# An antibody Fv against crayfish molt-inhibiting hormone

The target is molt-inhibiting hormone from Procambarus clarkii: RYVFEECPGVMGNRAVHGKVTRVCEDCYNVFRDTDVLAGCRKGCFSSEMFKLCLLAMERVEEFPDFKRWIGILNA

The starting Fv is: VH: QVQLVQSGAEVKKPGASVKVSCKASGYTLSSYVLNWVRQAPGQGLEWMGWIFSGLGLTDYAQKVQGRVTMTADTSTSTAYMDLRSLRSDDTAVYYCARASNDTGSQALDVWGQGTTVTVSS VL: DIVMTQTPLSLSVTPGQPASISCKSSQSIDNDKLWDSVYWYLQKPGQPPQLLIYEISKRASGVPDRFSGSGSGTDFTLKISRVEAEDVGIYYCMQDTQSPYTFGQGTKVEIK

Predicted starting complex, target first:
Amino acid sequence: RYVFEECPGVMGNRAVHGKVTRVCEDCYNVFRDTDVLAGCRKGCFSSEMFKLCLLAMERVEEFPDFKRWIGILNA
Amino acid sequence: QVQLVQSGAEVKKPGASVKVSCKASGYTLSSYVLNWVRQAPGQGLEWMGWIFSGLGLTDYAQKVQGRVTMTADTSTSTAYMDLRSLRSDDTAVYYCARASNDTGSQALDVWGQGTTVTVSS
Amino acid sequence: DIVMTQTPLSLSVTPGQPASISCKSSQSIDNDKLWDSVYWYLQKPGQPPQLLIYEISKRASGVPDRFSGSGSGTDFTLKISRVEAEDVGIYYCMQDTQSPYTFGQGTKVEIK
Repeated sequence: RYVFEECPGVMGNRAVHGKVTRVCEDCYNVFRDTDVLAGCRKGCFSSEMFKLCLLAMERVEEFPDFKRWIGILNA
Repeated sequence: QVQLVQSGAEVKKPGASVKVSCKASGYTLSSYVLNWVRQAPGQGLEWMGWIFSGLGLTDYAQKVQGRVTMTADTSTSTAYMDLRSLRSDDTAVYYCARASNDTGSQALDVWGQGTTVTVSS
Repeated sequence: DIVMTQTPLSLSVTPGQPASISCKSSQSIDNDKLWDSVYWYLQKPGQPPQLLIYEISKRASGVPDRFSGSGSGTDFTLKISRVEAEDVGIYYCMQDTQSPYTFGQGTKVEIK
């Protein structure tokens, strides 16, 4: 499935998409669970798993920025 | 069908502990955040905390921090809420409730039937 | 803590008439409906709470369209366009913007 089909706001926002993608990859590298990776990416990164990944990696203070960026990607 | 079934009513004395169980069926317990909410007699709802066993995460309301432990056993699909050093104001109905996986938020879409815990001397 | 204040605390409604419940938060709630939002629950007599509205305005599965939610900032409203006998119970708003998650004190809806 192509990234355009999952993230309607990705055109012109590739740097933002890269940042959120790396969060999910980092989460996967810690937990080594493909269901975590899939959940993290679900709904163009709009799932609770994305927030939980940040929390588990002790990066929850970054979530306000990611929330805004994910909002742009879902627009 | 998705269901949460809780353990039966408990009567305890002040200073004791209670462990309420919440058995999940129809979904994978470790894939959803599970919340615990209590309701004192004639009172409103009070959030106690949540557990996400898939990543080993918990968050507890500060009012009960230090007295509560939330755990899950994925092999039996059962979550537990252990409340220690009980006081009379812990008398309440305790609910487990599942947060939806389809939003980025804590929509509590499935609730257990509730467990009455009575703390009296 | 974010305090959620409901008004009225009690509401007696003639069957078929509209009802409106206000929920006011002590802090502005982010209008991003993806993670942090306001919810409405109904607790019918003798039952656990049930989800009515999530993300301010979205109806949960099986909830009749006579229920609607709205709001932004600090002001949120639940409306029932025509109250029916099965709508009797206590309505709670809730926020999950910050821990601890907090509920309003409840609005008891009765049929007169």

Numbering is sequential along each chain. Antibody residues are marked heavy or light, and unmarked residues belong to the target.

The site is largely helical. Heavy CDR-H2 covers a hydrophobic patch around F31, V36, M49, L52 and A56. CDR-H3 meets the polar K42, S46 and E48, while CDR-L1 lays light W35 against a surface that includes F63, K67 and I70. Every structure and every verdict on binding here comes from computation, and none is measured.

## Around the starting contacts

The first variant, heavy V33L, is predicted to bind about as well as the start. Leucine keeps valine's contact with L52 and reaches E48, but heavy L55 loses C53 and A56, and a backbone hydrogen bond to S46 disappears. The swap is not kept.

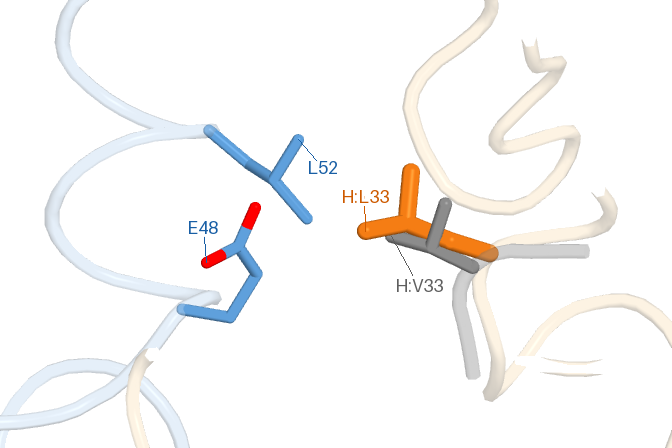
Heavy V33L beside E48 and L52, with the old side chain gray, the new one orange and target residues blue. Here and below, any dashes link polar atoms that lie close in one sampled model; the text goes by what most predictions agree on, which may be fewer bonds.

Light L34N also leaves the prediction level. Where leucine simply rests on S46, the amide hydrogen-bonds to it, and heavy G104 moves its backbone bond from S46 to E48. The new bonds may only repay the cost of taking polar groups out of water.

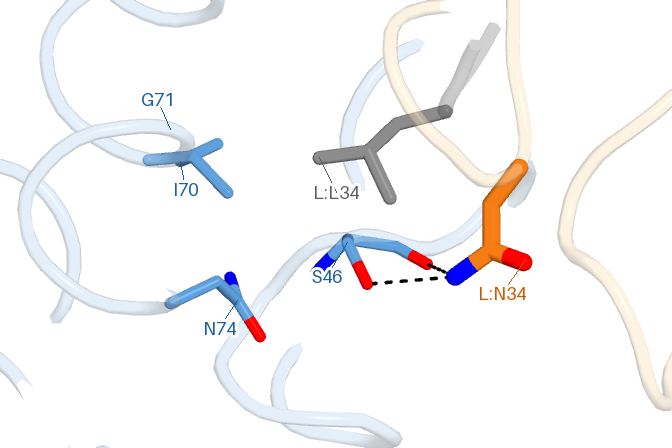
Light L34N with S46, I70, G71 and N74.

Together, heavy L57S, light D32N and light W35K are computed to be unfavorable. The swaps remove a leucine lying on target L52, L55 and A56, an acid beside K67, and a broadly packed indole. Lost hydrophobic surface is a plausible cause, but the new pose is too uncertain to interpret.

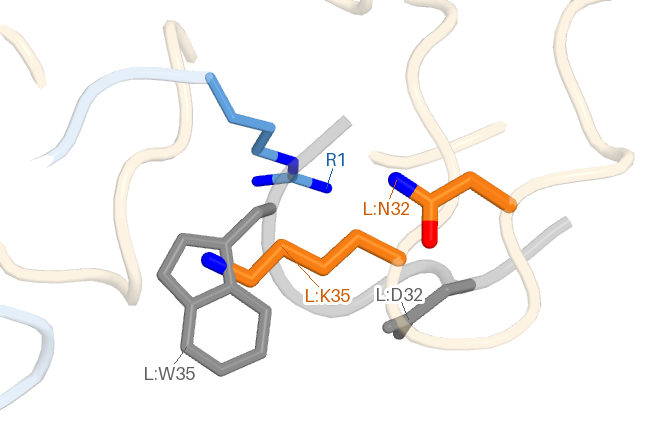
Light W35K and light D32N with target R1, the old binder laid onto the new pose.

Heavy T103R makes no appreciable difference to the modelled interaction. Threonine only grazes S46, S47 and E48, and arginine likewise skims the serines without finding an acidic partner.

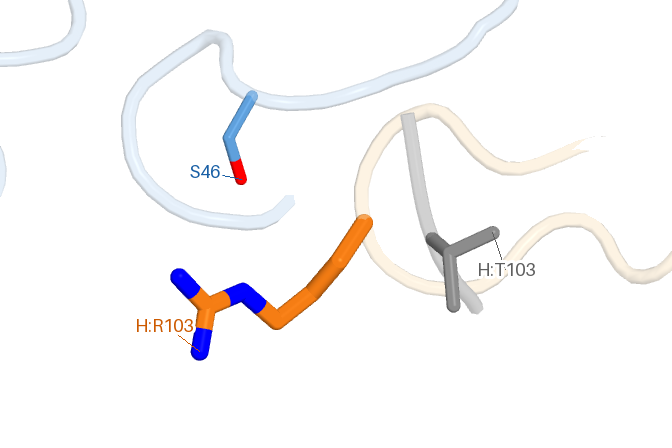
Heavy T103R beside S46.

Combining heavy V33A, heavy L55K, heavy L57V and light W35T brings a large predicted loss, with no reliable placement of the Fv. The original heavy residues all touch L52. Shrinking two and charging the third probably suits that oily patch poorly, although the light swap may contribute. The start remains the best design so far.

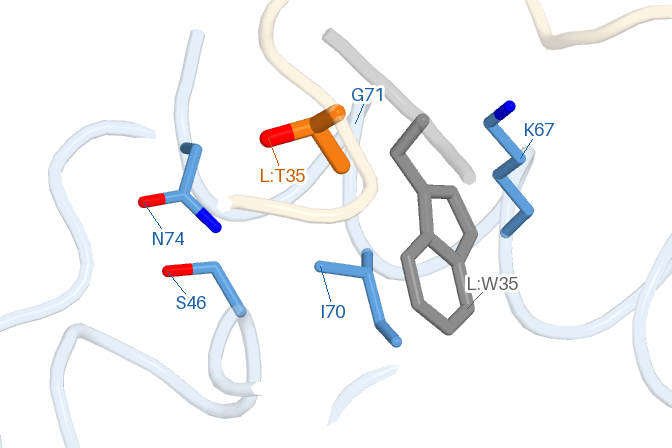
Light W35T with S46, K67, I70 and N74, the old binder laid onto the new pose.

## The polar rim and its neighbours

With heavy G54K, heavy G104R and heavy Q106K, the modelled interaction gets much stronger. Heavy position 54, previously without a steady partner, now forms a salt bridge with D33 and lies against V36. Heavy K106 turns a hydrogen bond to E48 into a salt bridge, despite the nearby positive K51. Heavy R104 gives up glycine's backbone bond and only brushes S46. Pairing the two target acids is the likeliest benefit, though no swap is isolated here. All three are carried forward.

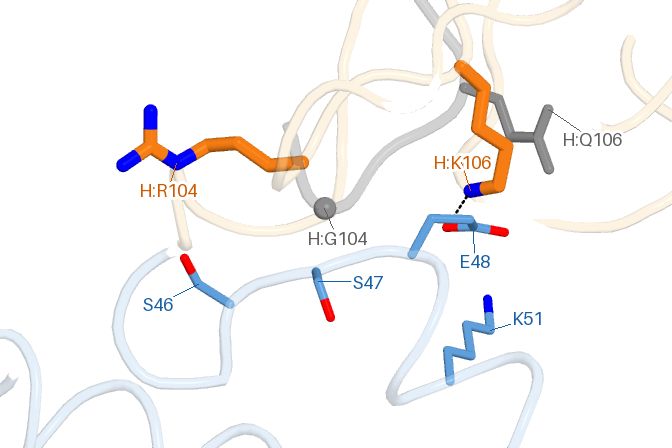
Heavy G104R and heavy Q106K with S46, S47, E48 and K51.

Heavy K54Y, heavy R104N and light W35Q come out far behind this design in the prediction. Tyrosine cannot supply a charge for D33, and glutamine lacks the ring that covers F63 and I70, while the arginine has little contact to lose. Without a dependable pose, the blame cannot be divided.

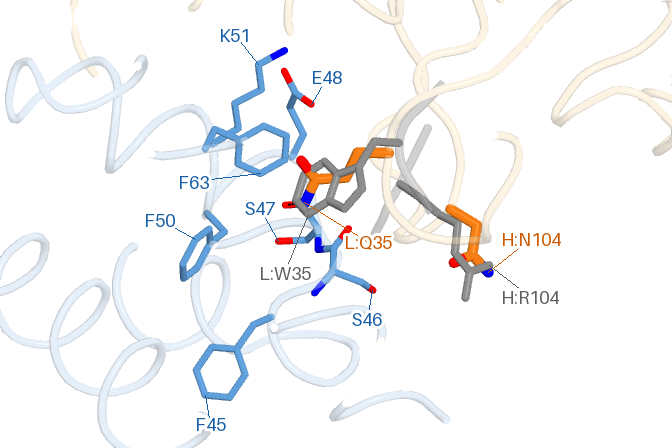
Light W35Q and heavy R104N with F45, S46, E48, K51 and F63.

Heavy A99I, heavy N101P, heavy T103G and light D96T yield a predicted gain. The old asparagine and threonine scarcely reach K42. Now heavy P101 sits against M49, with backbone hydrogen bonds to E48 and M49, and heavy G103 bonds to the backbone of E48. Proline's rigidity may help the loop lie along the target's main chain. Heavy position 99 and light position 96 make no lasting contact before or after. All four swaps join the best design so far.

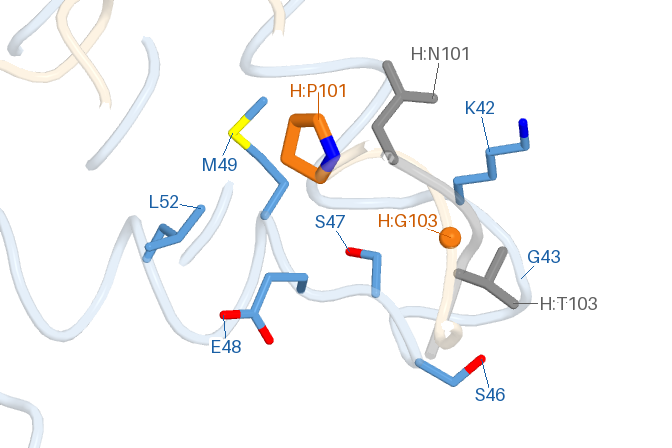
Heavy N101P and heavy T103G with K42, E48, M49 and L52.

The variant carrying heavy F52H, heavy L55V, heavy R104L and light W35V is predicted to bind far worse. Histidine still meets M49 and L52, but heavy V55 retains only F31, and light V35 loses F63, K67 and I70. Heavy L104 trades a hydrogen bond that arginine now makes to S46 for contact with K42 and S47. The pose shifts and heavy P101 loses its backbone bonds, perhaps because the short valines cannot hold the Fv in place.

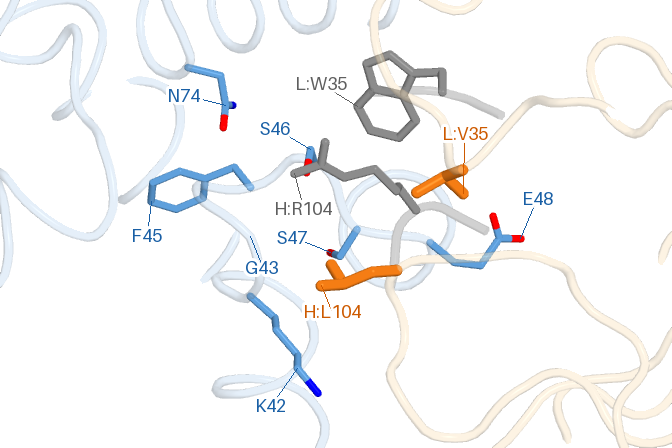
Light W35V and heavy R104L with K42, S46, S47 and E48.

## CDR-H3 along the target backbone

Heavy K54R, heavy P101N and heavy G103T are computed to be strongly unfavorable. Arginine bridges to D35 as well as D33, but the two reversions remove the backbone bonds to E48 and M49. Heavy N101 bonds to K42 instead, and heavy T103 has no steady partner. The extra salt bridge apparently cannot compensate.

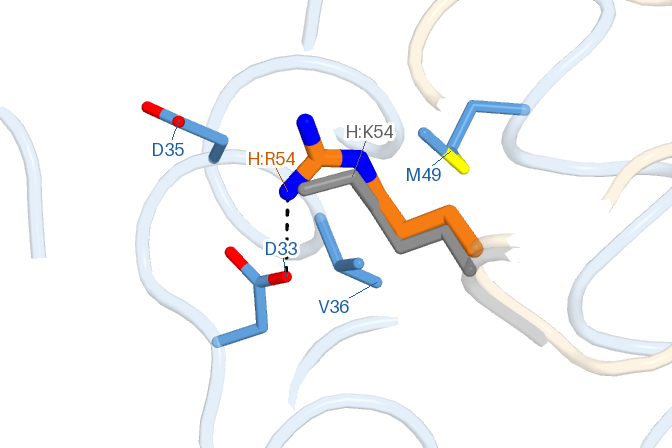
Heavy K54R with D33, D35, V36 and M49.

With heavy P101F, heavy R104L and light D32L, the modelled interaction gets much weaker. Phenylalanine rests on K42 and lacks proline's bonds to E48 and M49, while heavy L104 again gives up the bond to S46. Light L32 lies against K67, which the aspartate only grazes, but light W35 loses that contact. A displaced CDR-H3 probably accounts for part of the loss.

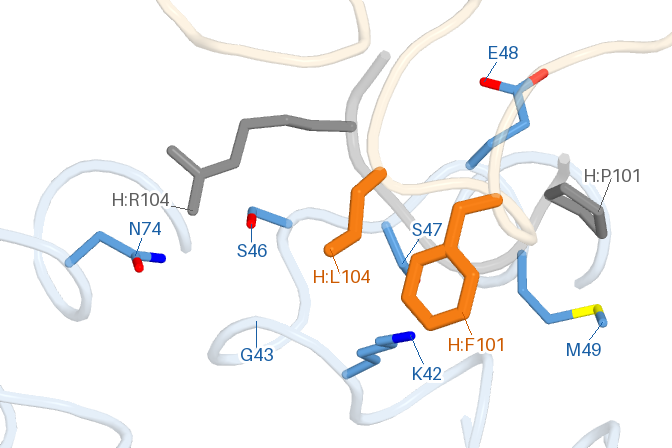
Heavy R104L and heavy P101F with K42, S46, S47, E48 and M49.

Heavy K54R, heavy P101T and heavy G103T come out even with the best design so far in the prediction, and are not adopted. Arginine holds D33, and the threonines preserve the backbone bonds and the packing on M49. This variant differs from the earlier heavy K54R variant only at heavy position 101, so threonine is tolerated where asparagine is costly. Its branched side chain may restrain the loop much as proline does.

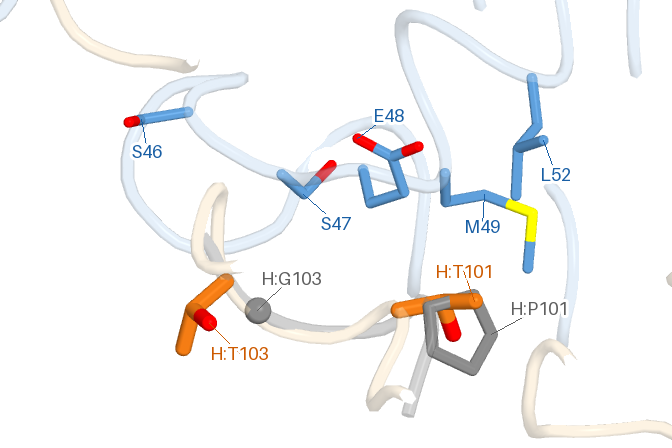
Heavy P101T and heavy G103T with S47, E48, M49 and L52.

On its own, heavy K106Q is predicted to bind worse. Glutamine still touches E48, but a neutral hydrogen bond replaces the salt bridge, and heavy P101 loses its backbone bond to that residue. This single swap shows that lysine is preferred to glutamine here, probably because attraction to E48 outweighs repulsion from K51.

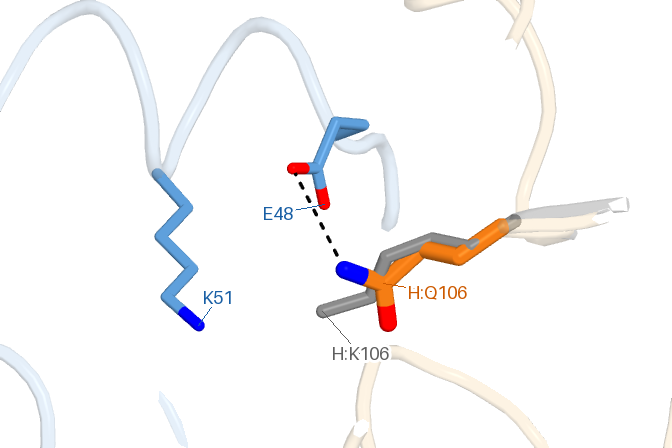
Heavy K106Q with E48 and K51.

Heavy P101L, heavy R104G and heavy K106Q together give a predicted loss. Leucine leans on E48 without proline's backbone bonds, heavy G103 loses its own, and glutamine forms no salt bridge. Heavy G104 bonds to the backbone of S46, and salt bridges appear at K42 and K67, but these seem too little to offset the changes around E48.

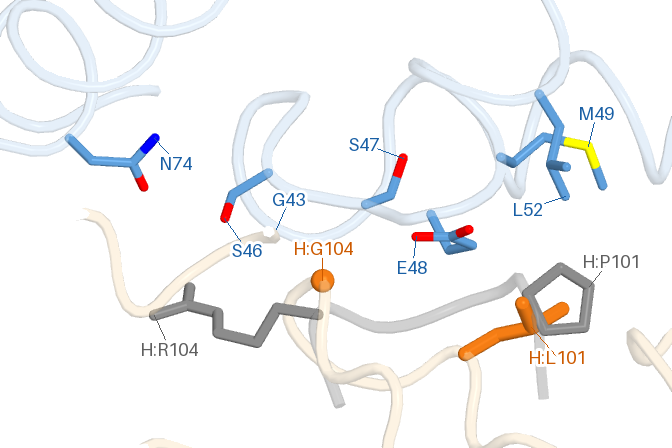
Heavy R104G and heavy P101L with S46, E48 and M49.

## The CDR-H2 patch and the CDR-L1 surface

Heavy L55M comes out slightly ahead in the prediction. Methionine keeps leucine's contacts with F31, V36, L52 and A56 and adds C53. Its longer, flexible side chain may fit the hydrophobic patch a little more closely. The swap enters the best design so far.

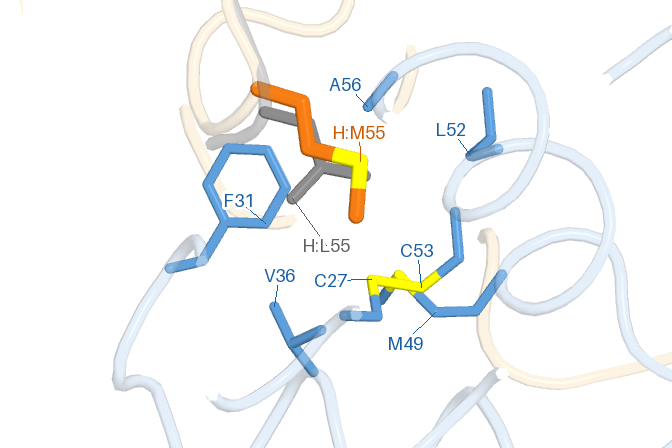
Heavy L55M with F31, V36, L52, C53 and A56.

For heavy K54R, heavy M55H and heavy R104T, the result is a large predicted loss, and the pose cannot be trusted. Histidine puts a polar ring where methionine meets oily residues, and threonine is probably too short to replace arginine's hydrogen bonds to S46 and now N74. Since an earlier variant tolerates heavy K54R, these two are the likelier causes.

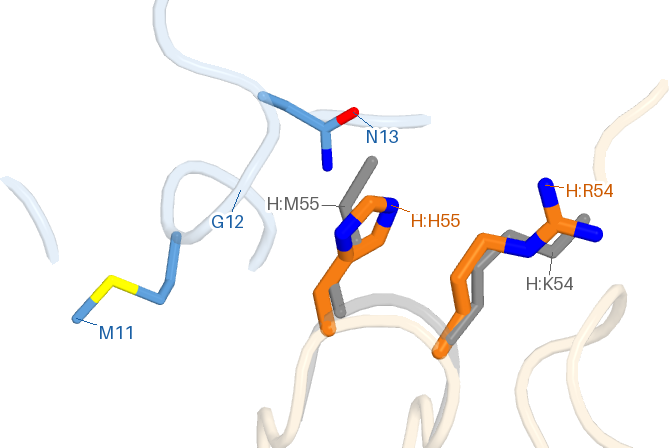
Heavy M55H and heavy K54R with M11, G12 and N13, the old binder laid onto the new pose.

Heavy M55W, heavy P101K and light L34Q are computed to be highly unfavorable. Tryptophan extends methionine's contacts to C27 and M49, but heavy F52 loses M49 and L52, which suggests crowding. Heavy K101 has none of proline's hold on M49, and light Q34 keeps S46 while losing I70 and N74. More contact at one position need not improve the whole interface.

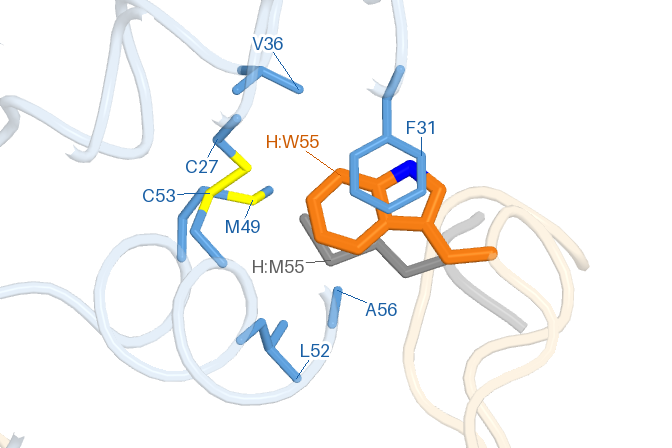
Heavy M55W with C27, F31, V36, M49 and L52.

Heavy G103S, heavy K106L and light W35E leave predicted binding about unchanged, and are not kept. Serine preserves the backbone bond to E48, while leucine touches E48 without a salt bridge. Light E35 gives up much of the indole's packing but retains F63 and pairs with K51, despite sitting near the negative E48. That pairing, new contacts from light L34 to F63 and K67, and the removal of a positive charge beside K51 may balance the losses.

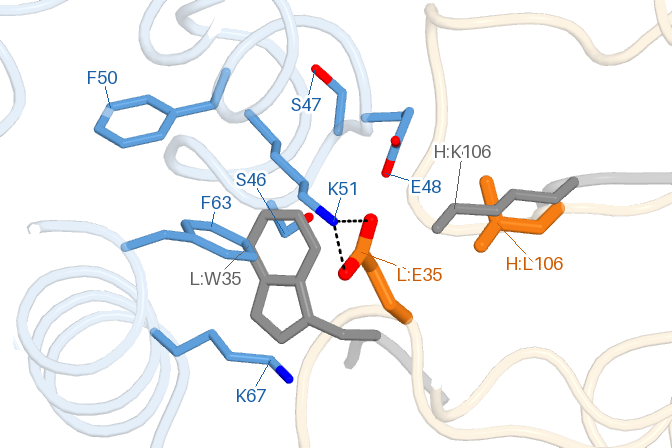
Light W35E and heavy K106L with E48, K51, F63 and K67.

## The whole interface

The best design overall carries heavy G54K, L55M, A99I, N101P, T103G, G104R and Q106K, plus light D96T. It is predicted to bind far better than the start, with a confidently modelled interface.

Its sequence is: VH: QVQLVQSGAEVKKPGASVKVSCKASGYTLSSYVLNWVRQAPGQGLEWMGWIFSKMGLTDYAQKVQGRVTMTADTSTSTAYMDLRSLRSDDTAVYYCARISPDGRSKALDVWGQGTTVTVSS VL: DIVMTQTPLSLSVTPGQPASISCKSSQSIDNDKLWDSVYWYLQKPGQPPQLLIYEISKRASGVPDRFSGSGSGTDFTLKISRVEAEDVGIYYCMQTTQSPYTFGQGTKVEIK

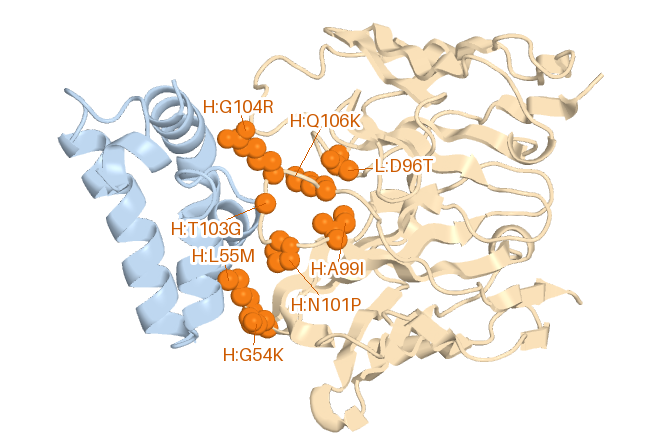
The final complex, with the target pale blue, the binder pale orange and side chains that differ from the start as orange spheres.

The predictions favor a hydrophobic centre flanked by matched charges. Heavy W50, F52, M55 and L57 gather around L52, with methionine slightly preferred to leucine at heavy position 55. A positive side chain at heavy position 54 pairs with D33, and lysine at heavy position 106 pairs with E48. Proline or threonine at heavy position 101 keeps CDR-H3 against the backbone of E48 and M49, while heavy position 103 accepts glycine, serine or threonine. Heavy R104 offers hydrogen bonds to S46 and N74, and light W35 covers F63, K67 and I70.

What to avoid rests mostly on combined swaps, so it is less certain. The predictions disfavor short, polar or very bulky residues at heavy position 55, and changes at heavy position 101 that break its backbone bonds. They also favor keeping light W35, whose only tolerated replacement is a glutamate that finds K51, in a variant that also carries heavy G103S and K106L.